User: The target is peptidyl-prolyl cis-trans isomerase from a Chloroflexota bacterium.

Target sequence: MDQDKAATVELDNGGSFTFTLHADKAPRTVDNFIAKATSGFYDGLSFHRVVPGFVAQGGDPKGTGTGGGSQPTELNDLPFDKGAVGVARGGDISVSNDAQWFVCTGDAPHLDGKYTNFGTITAGQDVVDRITVGTRIKSIGVA

Starting nanobody, numbered sequentially along the chain: QVQLQESGGGLVQPGGSLRLSCAASGTGYRFIDHGWYRQAPGKERELVASISIFGLTDYAESVEGRFTISRDNVKNTLYLQMNSLKPEDTAMYYCRDDFSESWGQGTQVTVSS

Computed backbone of the complex, before any changes:
Amino acid sequence: MDQDKAATVELDNGGSFTFTLHADKAPRTVDNFIAKATSGFYDGLSFHRVVPGFVAQGGDPKGTGTGGGSQPTELNDLPFDKGAVGVARGGDISVSNDAQWFVCTGDAPHLDGKYTNFGTITAGQDVVDRITVGTRIKSIGVA
Amino acid sequence: QVQLQESGGGLVQPGGSLRLSCAASGTGYRFIDHGWYRQAPGKERELVASISIFGLTDYAESVEGRFTISRDNVKNTLYLQMNSLKPEDTAMYYCRDDFSESWGQGTQVTVSS
């Protein structure tokens, strides 16, 4: 790929946001996200956890935070500034959730080098900042 | 400089229950990765249960279904509910803050047959 792809997330509240996918920094994570997005895996799934000034977290097929499978963590040098897109994980730094992801609604430098950073918001940060628990993804397009 | 204080250990009969607490204080982020570890005499310290800043939990196979980790973000307290205790659960139990790599002083759990 000569240029990074972007994901555009359409929400059930009428808003949308777009982020760049950092395939050079997190290639396996980006491939997995694209596969799930384009197959409709995220359609209808919610942002089940929202922490004001920190993250909006979603993508769990169960909607509870307990769902999803595993994928390798792809650490890199991208900072978790506001608008960074990352992958949720449990306590084992080497293993990340393969479905649950989050968008930073504030700077989160304590995540730097400890979580997979695979995207950066390019449009619609104001939409992300207004996500509430239970907001659903209508669709994710990748271009 | 996160400070961690464990409590709730004690002597219990097999099949009994205990609830361990870990109060966190000090500077830094309060919503970070945490874990409970244990160390029996002559053995290495092992992970028992963890909960990440994103709420995902992991359990050692030996305790799955019996132990539950949880966190109260208002009280800054990490819990380990231990049910169906066995003599092999006897150990010093420690909480750990993965970000600061801080450990508590430990609380002893003894399950006597």
């Amino acid at each position: 790929m000569d240029q990074d792809k972007a994901a555009t997330v359409e929400l059930d509240n009428g808003g949308s946001f777009t982020f760049t996918l950092h395939a050079d920094k997190a290639p396996r994570t980006v491939d997995n996200f694209i596969a799930k997005a384009t197959s409709g895996f995220y359609d209808g799934l919610s942002f089940h956890r929202v922490v004001p000034g920190f993250v909006a977290q979603g993508g769990d097929p169960k909607g509870t935070g307990t769902g999803g499978g595993s994928q390798p963590t792809e650490l890199n040098d991208l900072p978790f500034d506001k608008g960074a897109v990352g992958v949720a994980r449990g306590g084992d730094i080497s293993v990340s959730n393969d479905a649950q992801w989050f968008v930073c609604t504030g700077d989160a430098p304590h995540l730097d080098g400890k979580y997979t950073n695979f995207g950066t918001i390019t449009a619609g940060q104001d939409v992300v900042d207004r996500i509430t628990v239970g907001t659903r993804i209508k669709s994710i397009g990748v271009a | 400089q996160v400070q961690l204080q464990e409590s709730g250990g004690g002597l219990v009969q097999p099949g009994g229950s205990l609830r361990l607490s870990c109060a966190a204080s000090g500077t830094g982020y309060r919503f970070i990765d945490h874990g409970w570890y244990r160390q029996a005499p002559g053995k290495e310290r092992e992970l028992v249960a963890s909960i990440s800043i994103f709420g995902l939990t992991d359990y050692a196979e030996s305790v799955e279904g019996r132990f539950t980790i949880s966190r109260d973000n208002v009280k800054n307290t990490l819990y380990l509910q231990m049910n169906s205790l066995k003599p092999e659960d006897t150990a010093m139990y420690y909480c750990r803050d993965d970000f600061s790599e801080s450990w508590g002083q430990g609380t002893q759990v003894t399950v006597s047959s």

Advisor: Every structure and binding outcome here is a prediction from modelled complexes, not a measurement.

User: The starting nanobody is the template, the running best that each round is compared with. Assume its Leu56 is changed to Thr. Is binding predicted to drop?

Advisor: Yes, it is predicted to drop, so the template stays. Leu56, in CDR2, rests against the target's Ala88 and Arg89. Threonine is shorter and more polar and may cover that patch less well, but the variant has no reliable pose to confirm this.

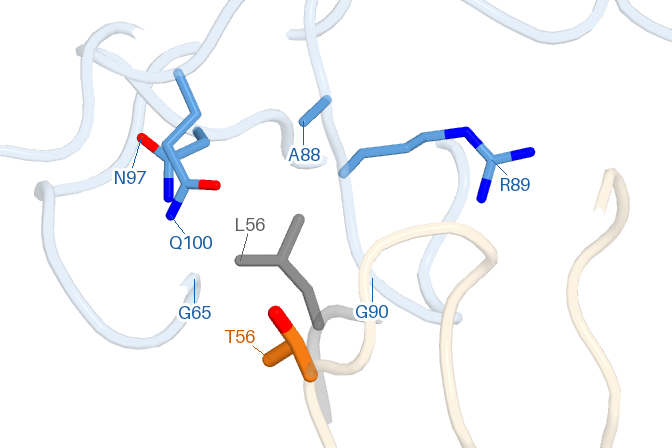
Leu56 to Thr near the target's Ala88 and Arg89, with the old side chain gray, the new one orange and target residues blue. In every panel, a dashed line is a polar contact in that particular model; only those that persist from model to model count as bonds in the text.

User: Up, down or flat: how do Tyr29 to Phe and Asp58 to Ser together affect predicted binding?

Advisor: Down, and neither is kept. Tyr29 in CDR1 has no stable contact, while Asp58 in CDR2 hydrogen bonds to the backbone of the target's Gly91. Losing that bond is a plausible cause, but the edits come together and the new pose is uncertain.

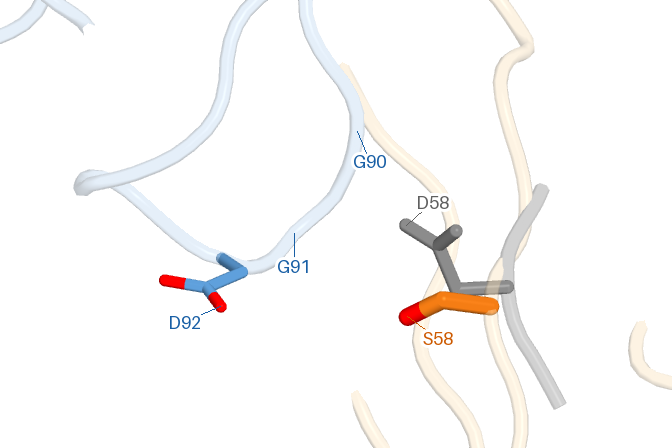
Asp58 to Ser beside the target's Gly90, Gly91 and Asp92.

User: If Arg30 to Glu and Gly55 to Asp were adopted, would they be worth keeping?

Advisor: Yes, predicted binding improves, and both enter the template. Neither original residue holds a steady contact. Now Asp55 in CDR2 lies against the target's Arg49 and forms a salt bridge, while Glu30 in CDR1 just grazes it. The binder's Phe31 also gains contact with the target's Phe54. Extra negative charge probably suits Arg49, which has the binder's framework Arg71 nearby, though this round cannot divide the credit.

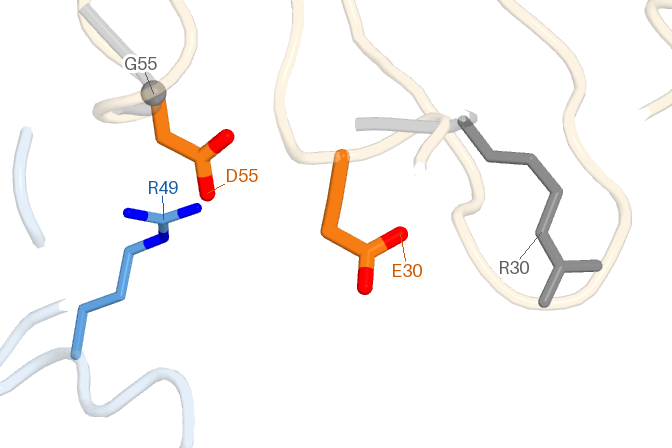
Arg30 to Glu and Gly55 to Asp around the target's Arg49, with the old binder laid onto the new pose.

User: Assume Leu56 to Trp is introduced. Is binding predicted to fall?

Advisor: Yes, it is predicted to fall, and Leu56 stays. The large indole ring may fit poorly where leucine meets the target's Ala88 and Arg89, although no dependable pose emerges to show it.

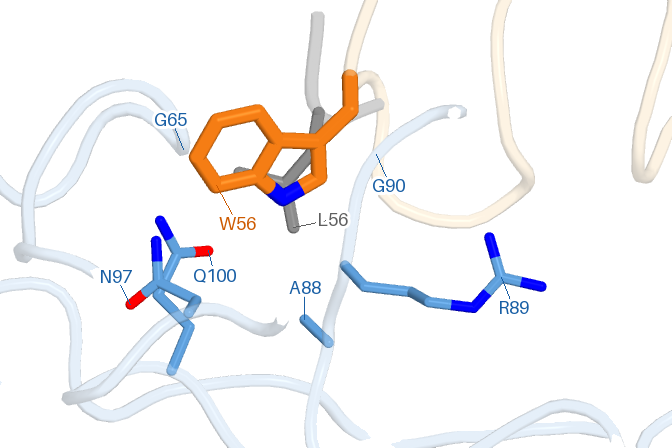
Leu56 to Trp near the target's Ala88, Arg89 and Asn97.

User: Up, down or flat for predicted binding with Asp33 to Arg and Phe54 to Val?

Advisor: Sharply down, so both are discarded. Asp33 in CDR1 lightly touches the target's Arg89 and Tyr115. The binder's Phe54, in CDR2, fills a pocket lined by the target's Phe54, Val55, Gln57, Ala88, Phe102, Leu111 and Tyr115, and its backbone hydrogen bonds to Gln57. Arginine could repel Arg89, and valine could leave the pocket underfilled. With no trustworthy pose, either or both may be responsible.

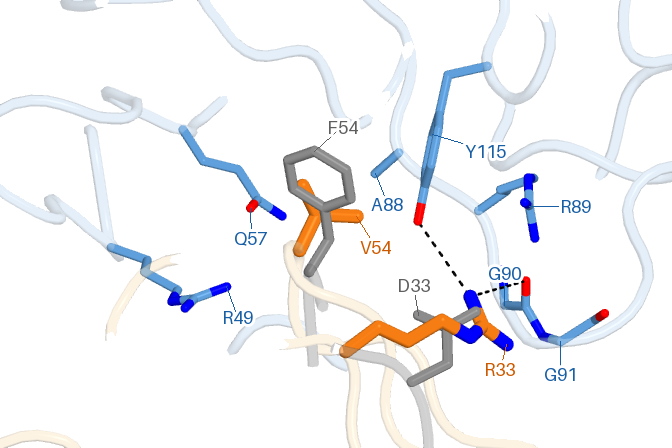
Phe54 to Val and Asp33 to Arg near the target's Gln57, Arg89 and Tyr115.

User: Would Ser52 to Arg be worth adopting?

Advisor: No, predicted binding declines steeply. Ser52 in CDR2 hydrogen bonds to the backbone of the target's Arg89 and sits against Gly90. The variant cannot be placed with confidence, but a long, positive side chain probably has no room so close to that loop.

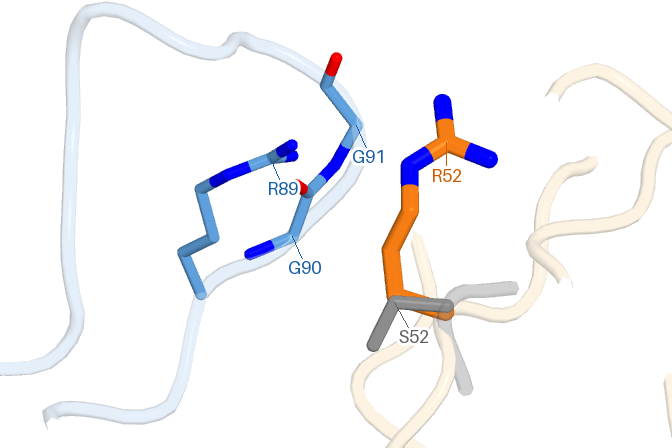
Ser52 to Arg beside the target's Arg89, Gly90 and Gly91.

User: Assume the binder's Phe54 becomes Leu. Is binding predicted to drop?

Advisor: No, it is predicted to stay about level, and the template is unchanged. Leucine keeps the backbone bond to the target's Gln57 and still touches Ala88, Phe102 and Tyr115. It loses the target's Phe54, Val55 and Leu111, and the binder's Phe31 also leaves the target's Phe54. The pocket apparently accepts a hydrophobic side chain without an aromatic ring.

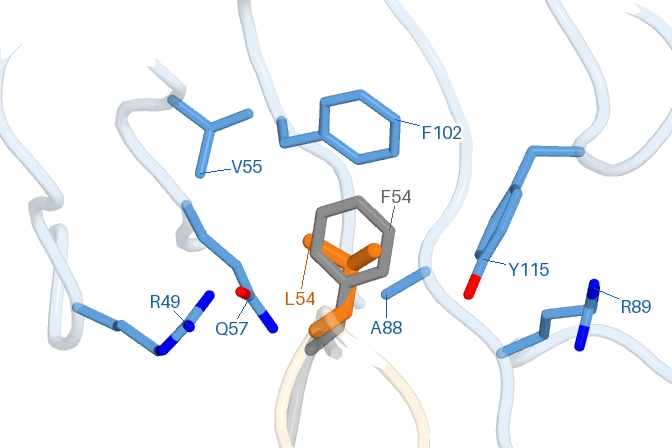
Phe54 to Leu among the target's Val55, Gln57, Ala88, Phe102 and Tyr115.

User: Up, down or flat: what is predicted for Ile53 to Ala?

Advisor: Up, and Ala53 joins the template. Ile53 in CDR2 leans on the target's Leu111 and Tyr115, and its backbone hydrogen bonds to Arg49. Alanine keeps only the hydrogen bond, while the binder's Phe31 gains a backbone bond to the target's His110. Trimming the side chain may let the neighbouring loops settle better.

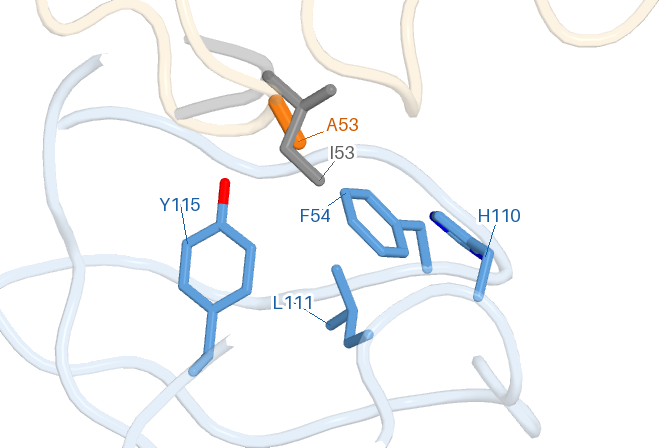
Ile53 to Ala near the target's Phe54, His110, Leu111 and Tyr115.

User: If Ser52 to Thr were adopted, would it help?

Advisor: Not especially; predicted binding barely changes, so Ser52 remains. Threonine preserves both the hydrogen bond to the backbone of the target's Arg89 and the contact with Gly90. A small side chain with a hydroxyl seems to be enough.

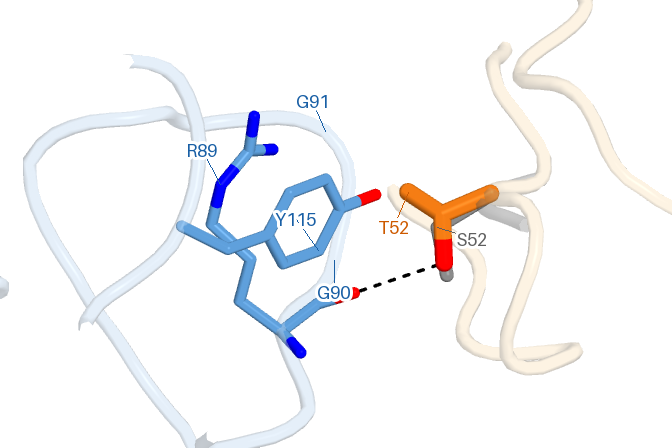
Ser52 to Thr beside the target's Arg89 and Gly90.

User: Assume Asp33 to Glu and Leu56 to Val are introduced together. Is binding predicted to weaken?

Advisor: Yes, it is predicted to weaken greatly, and neither is carried forward. In this template, Asp33 forms a salt bridge with the target's Arg89 and a hydrogen bond to Tyr115. Glutamate keeps the charge but may overshoot those partners, while valine may fall short of Leu56's contacts with Ala88 and Arg89. The pose is unreliable, and the two effects cannot be separated.

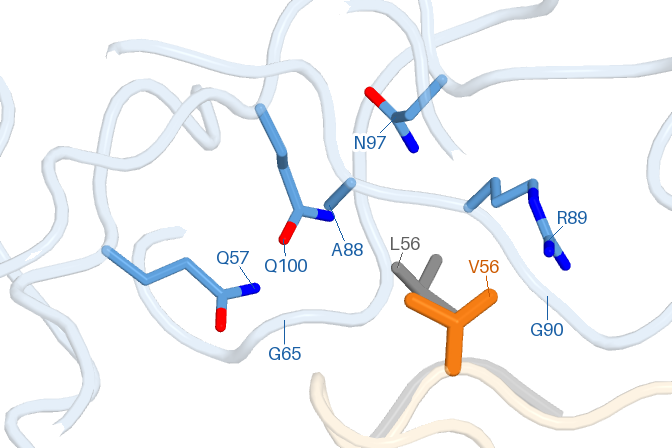
Leu56 to Val near the target's Ala88, Arg89 and Gly90.

User: Up, down or flat for predicted binding with Asp58 to Tyr?

Advisor: Down, so Asp58 stays. Aspartate touches the target's Gly90 and hydrogen bonds to the backbone of Gly91, whereas tyrosine merely rests on Gly91. The binder's Glu30 gains a backbone bond to the target's Arg49, but that apparently does not compensate. This glycine-rich loop seems to favor a short polar partner for its backbone.

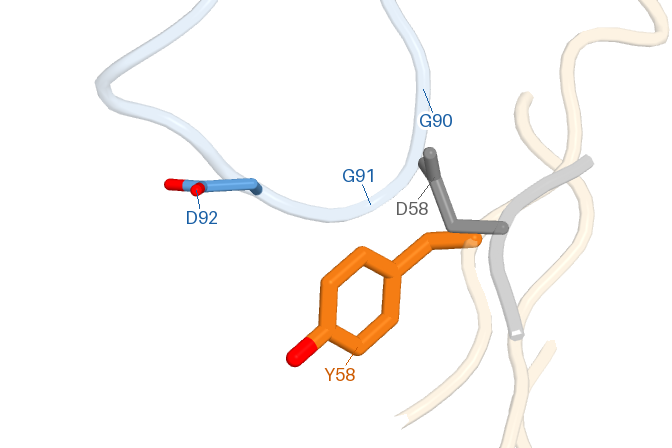
Asp58 to Tyr beside the target's Gly90, Gly91 and Asp92.

User: Would Phe31 to Met be worth keeping?

Advisor: Not particularly; predicted binding is about the same, and Phe31 is retained. Both residues touch the target's Phe54 and make a backbone hydrogen bond to His110. Methionine trades contact with the target's Val51 for packing against His110, and the binder's Glu30 again gains a backbone bond to Arg49. Either hydrophobic side chain seems to serve.

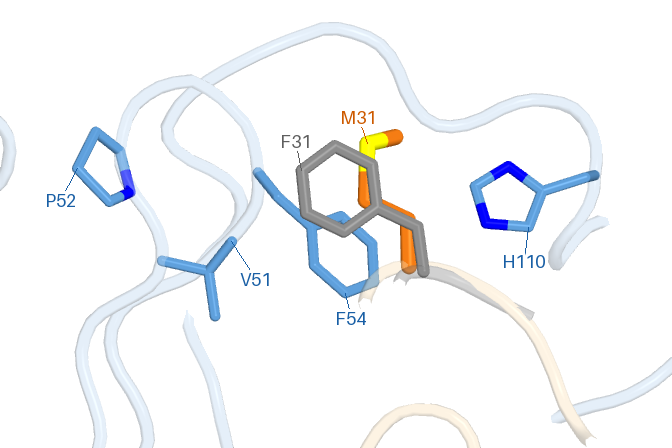
Phe31 to Met near the target's Val51, Pro52, Phe54 and His110.

User: Assume Ser52 to Thr is combined with Phe54 to Gly in the binder. Is binding predicted to drop?

Advisor: Yes, a large drop is predicted, with no credible pose, and the template stands. Thr52 alone keeps serine's contacts with the target's Arg89 and Gly90 and is roughly neutral, so Gly54 is the likely cause. Having no side chain, it would leave the pocket around the target's Phe102 empty and loosen the binder's loop.

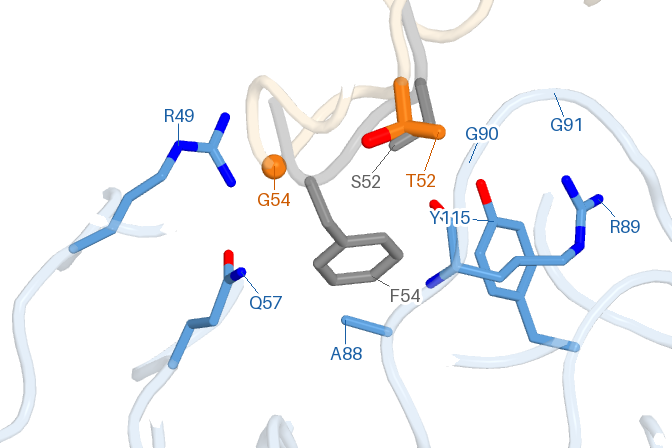
Phe54 to Gly and Ser52 to Thr near the target's Gln57, Arg89 and Tyr115, with the variant laid onto the earlier design's pose.

User: Up, down or flat: what does the reversal Asp55 to Gly do to predicted binding?

Advisor: Down, and Asp55 is kept. Glycine gives up the packing and the salt bridge with the target's Arg49 and makes no lasting contact in their place. Since Glu30 is still present, this isolates a contribution from Asp55, most likely through charge pairing.

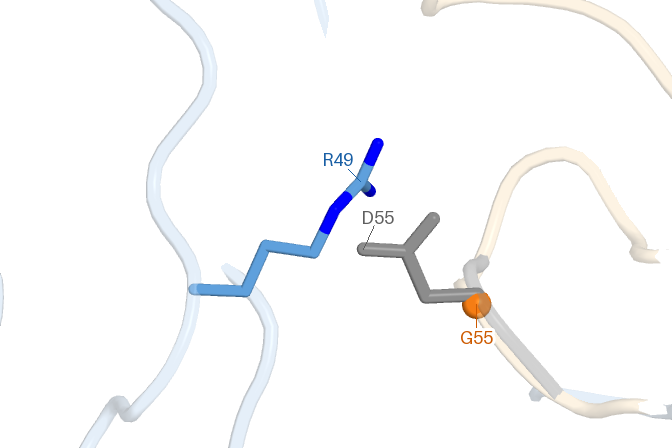
Asp55 to Gly beside the target's Arg49.

User: If Leu56 to Trp were adopted now, with Ala53 in the template, would it be worth keeping?

Advisor: No, predicted binding declines. Tryptophan keeps leucine's contacts with the target's Ala88 and Arg89 and also reaches Gly90, Asn97 and Gln100. The binder's Asp33 and Ala53 gain contacts with Tyr115, including a backbone bond from Ala53. However, Ala53 loses its bond to Arg49, and the binder's Phe54 loses the target's Phe54 and Val55. The bulky ring seems to gain its own contacts by shifting CDR2 in the pocket.

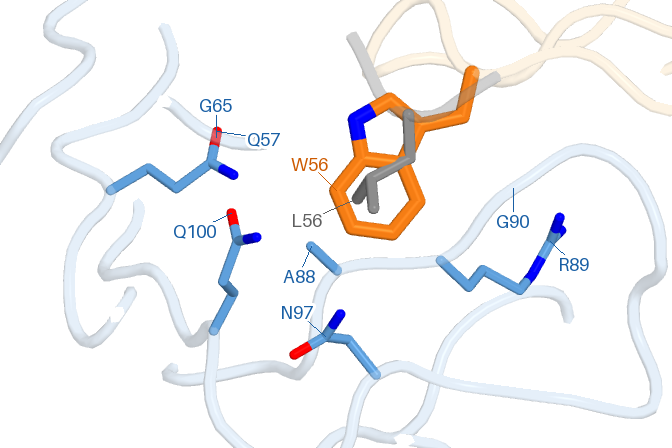
Leu56 to Trp among the target's Ala88, Arg89, Gly90, Asn97 and Gln100.

User: Assume Ala53 to Val is introduced. Is binding predicted to drop?

Advisor: Yes, it is predicted to drop, so Ala53 remains. Valine keeps the backbone bond to the target's Arg49 and adds contact with its Phe54 and Tyr115. Those additions do not explain a loss, but both valine and isoleucine trail alanine, which suggests that branched bulk crowds this spot.

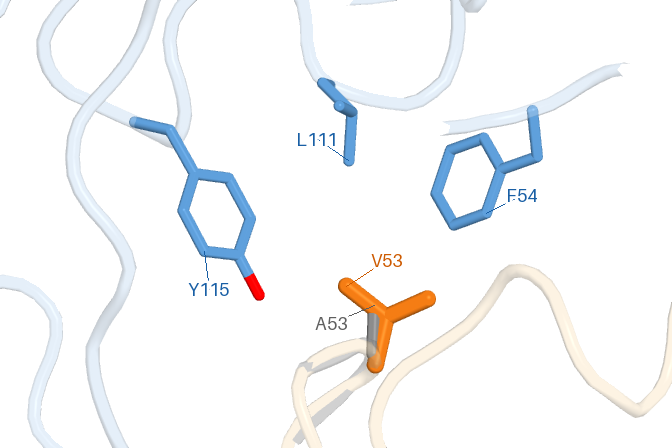
Ala53 to Val near the target's Phe54, Leu111 and Tyr115.

User: Up, down or flat for predicted binding when the binder's Phe54 becomes Met?

Advisor: Up, and Met54 enters the template. It touches the same pocket residues as phenylalanine, including the target's Phe54, Val55 and Leu111 that leucine misses, and keeps the backbone bond to Gln57. The binder's Ala53 gains a backbone bond to Tyr115, but it does so with Trp56 too, so the contacts alone do not explain the gain. A flexible, unbranched side chain may simply fit the pocket more comfortably.

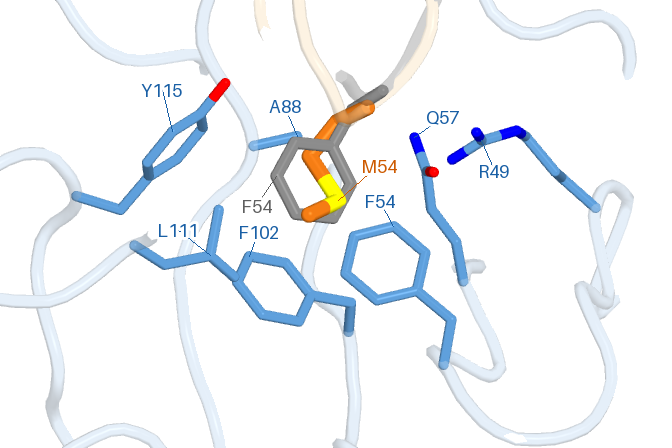
Phe54 to Met among the target's Phe54, Gln57, Ala88, Phe102, Leu111 and Tyr115.

User: Which design is best overall?

Advisor: The one carrying Arg30 to Glu, Ile53 to Ala, Phe54 to Met and Gly55 to Asp. It is predicted to bind far better than the starting nanobody, and its interface is modelled with confidence.

Final sequence: QVQLQESGGGLVQPGGSLRLSCAASGTGYEFIDHGWYRQAPGKERELVASISAMDLTDYAESVEGRFTISRDNVKNTLYLQMNSLKPEDTAMYYCRDDFSESWGQGTQVTVSS

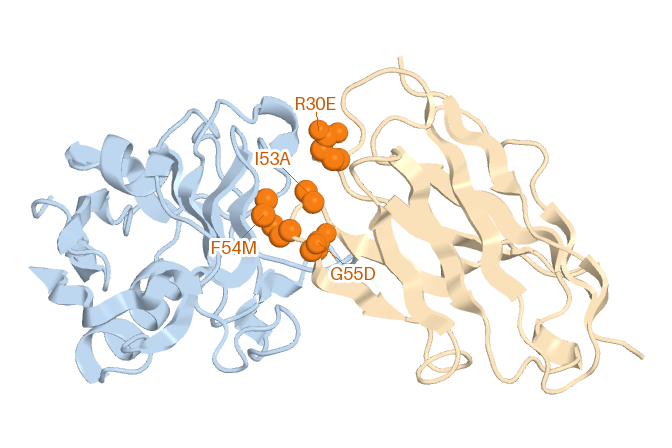
The whole final complex, with the target pale blue, the binder pale orange and the side chains that differ from the start as orange spheres.

User: What does this target want from a binder?

Advisor: The predictions favor an interface centered on CDR2. Binder position 54 needs a sizeable hydrophobic side chain for the pocket around the target's Phe102, with methionine ahead of phenylalanine and leucine. Beside it, position 53 does best as alanine, bonding through its backbone, and position 55 as aspartate, pairing with the target's Arg49. Along the target's loop from Ala88 to Gly91, the predictions favor serine or threonine at binder position 52, leucine at 56 and aspartate at 58.

CDR1 adds phenylalanine or methionine at 31, against the target's Phe54, and Ile32 against His110. Asp33 pairs with the target's Arg89, and Asp98 in CDR3 with Lys114, though neither is tested alone. Nor is Glu30.

The predictions argue against emptying the pocket, branched side chains at binder position 53, arginine at 52, threonine at 56, and large rings at 56 or 58. Extra contacts are not enough, since Val53 and Trp56 both touch more of the target and are predicted to bind less well.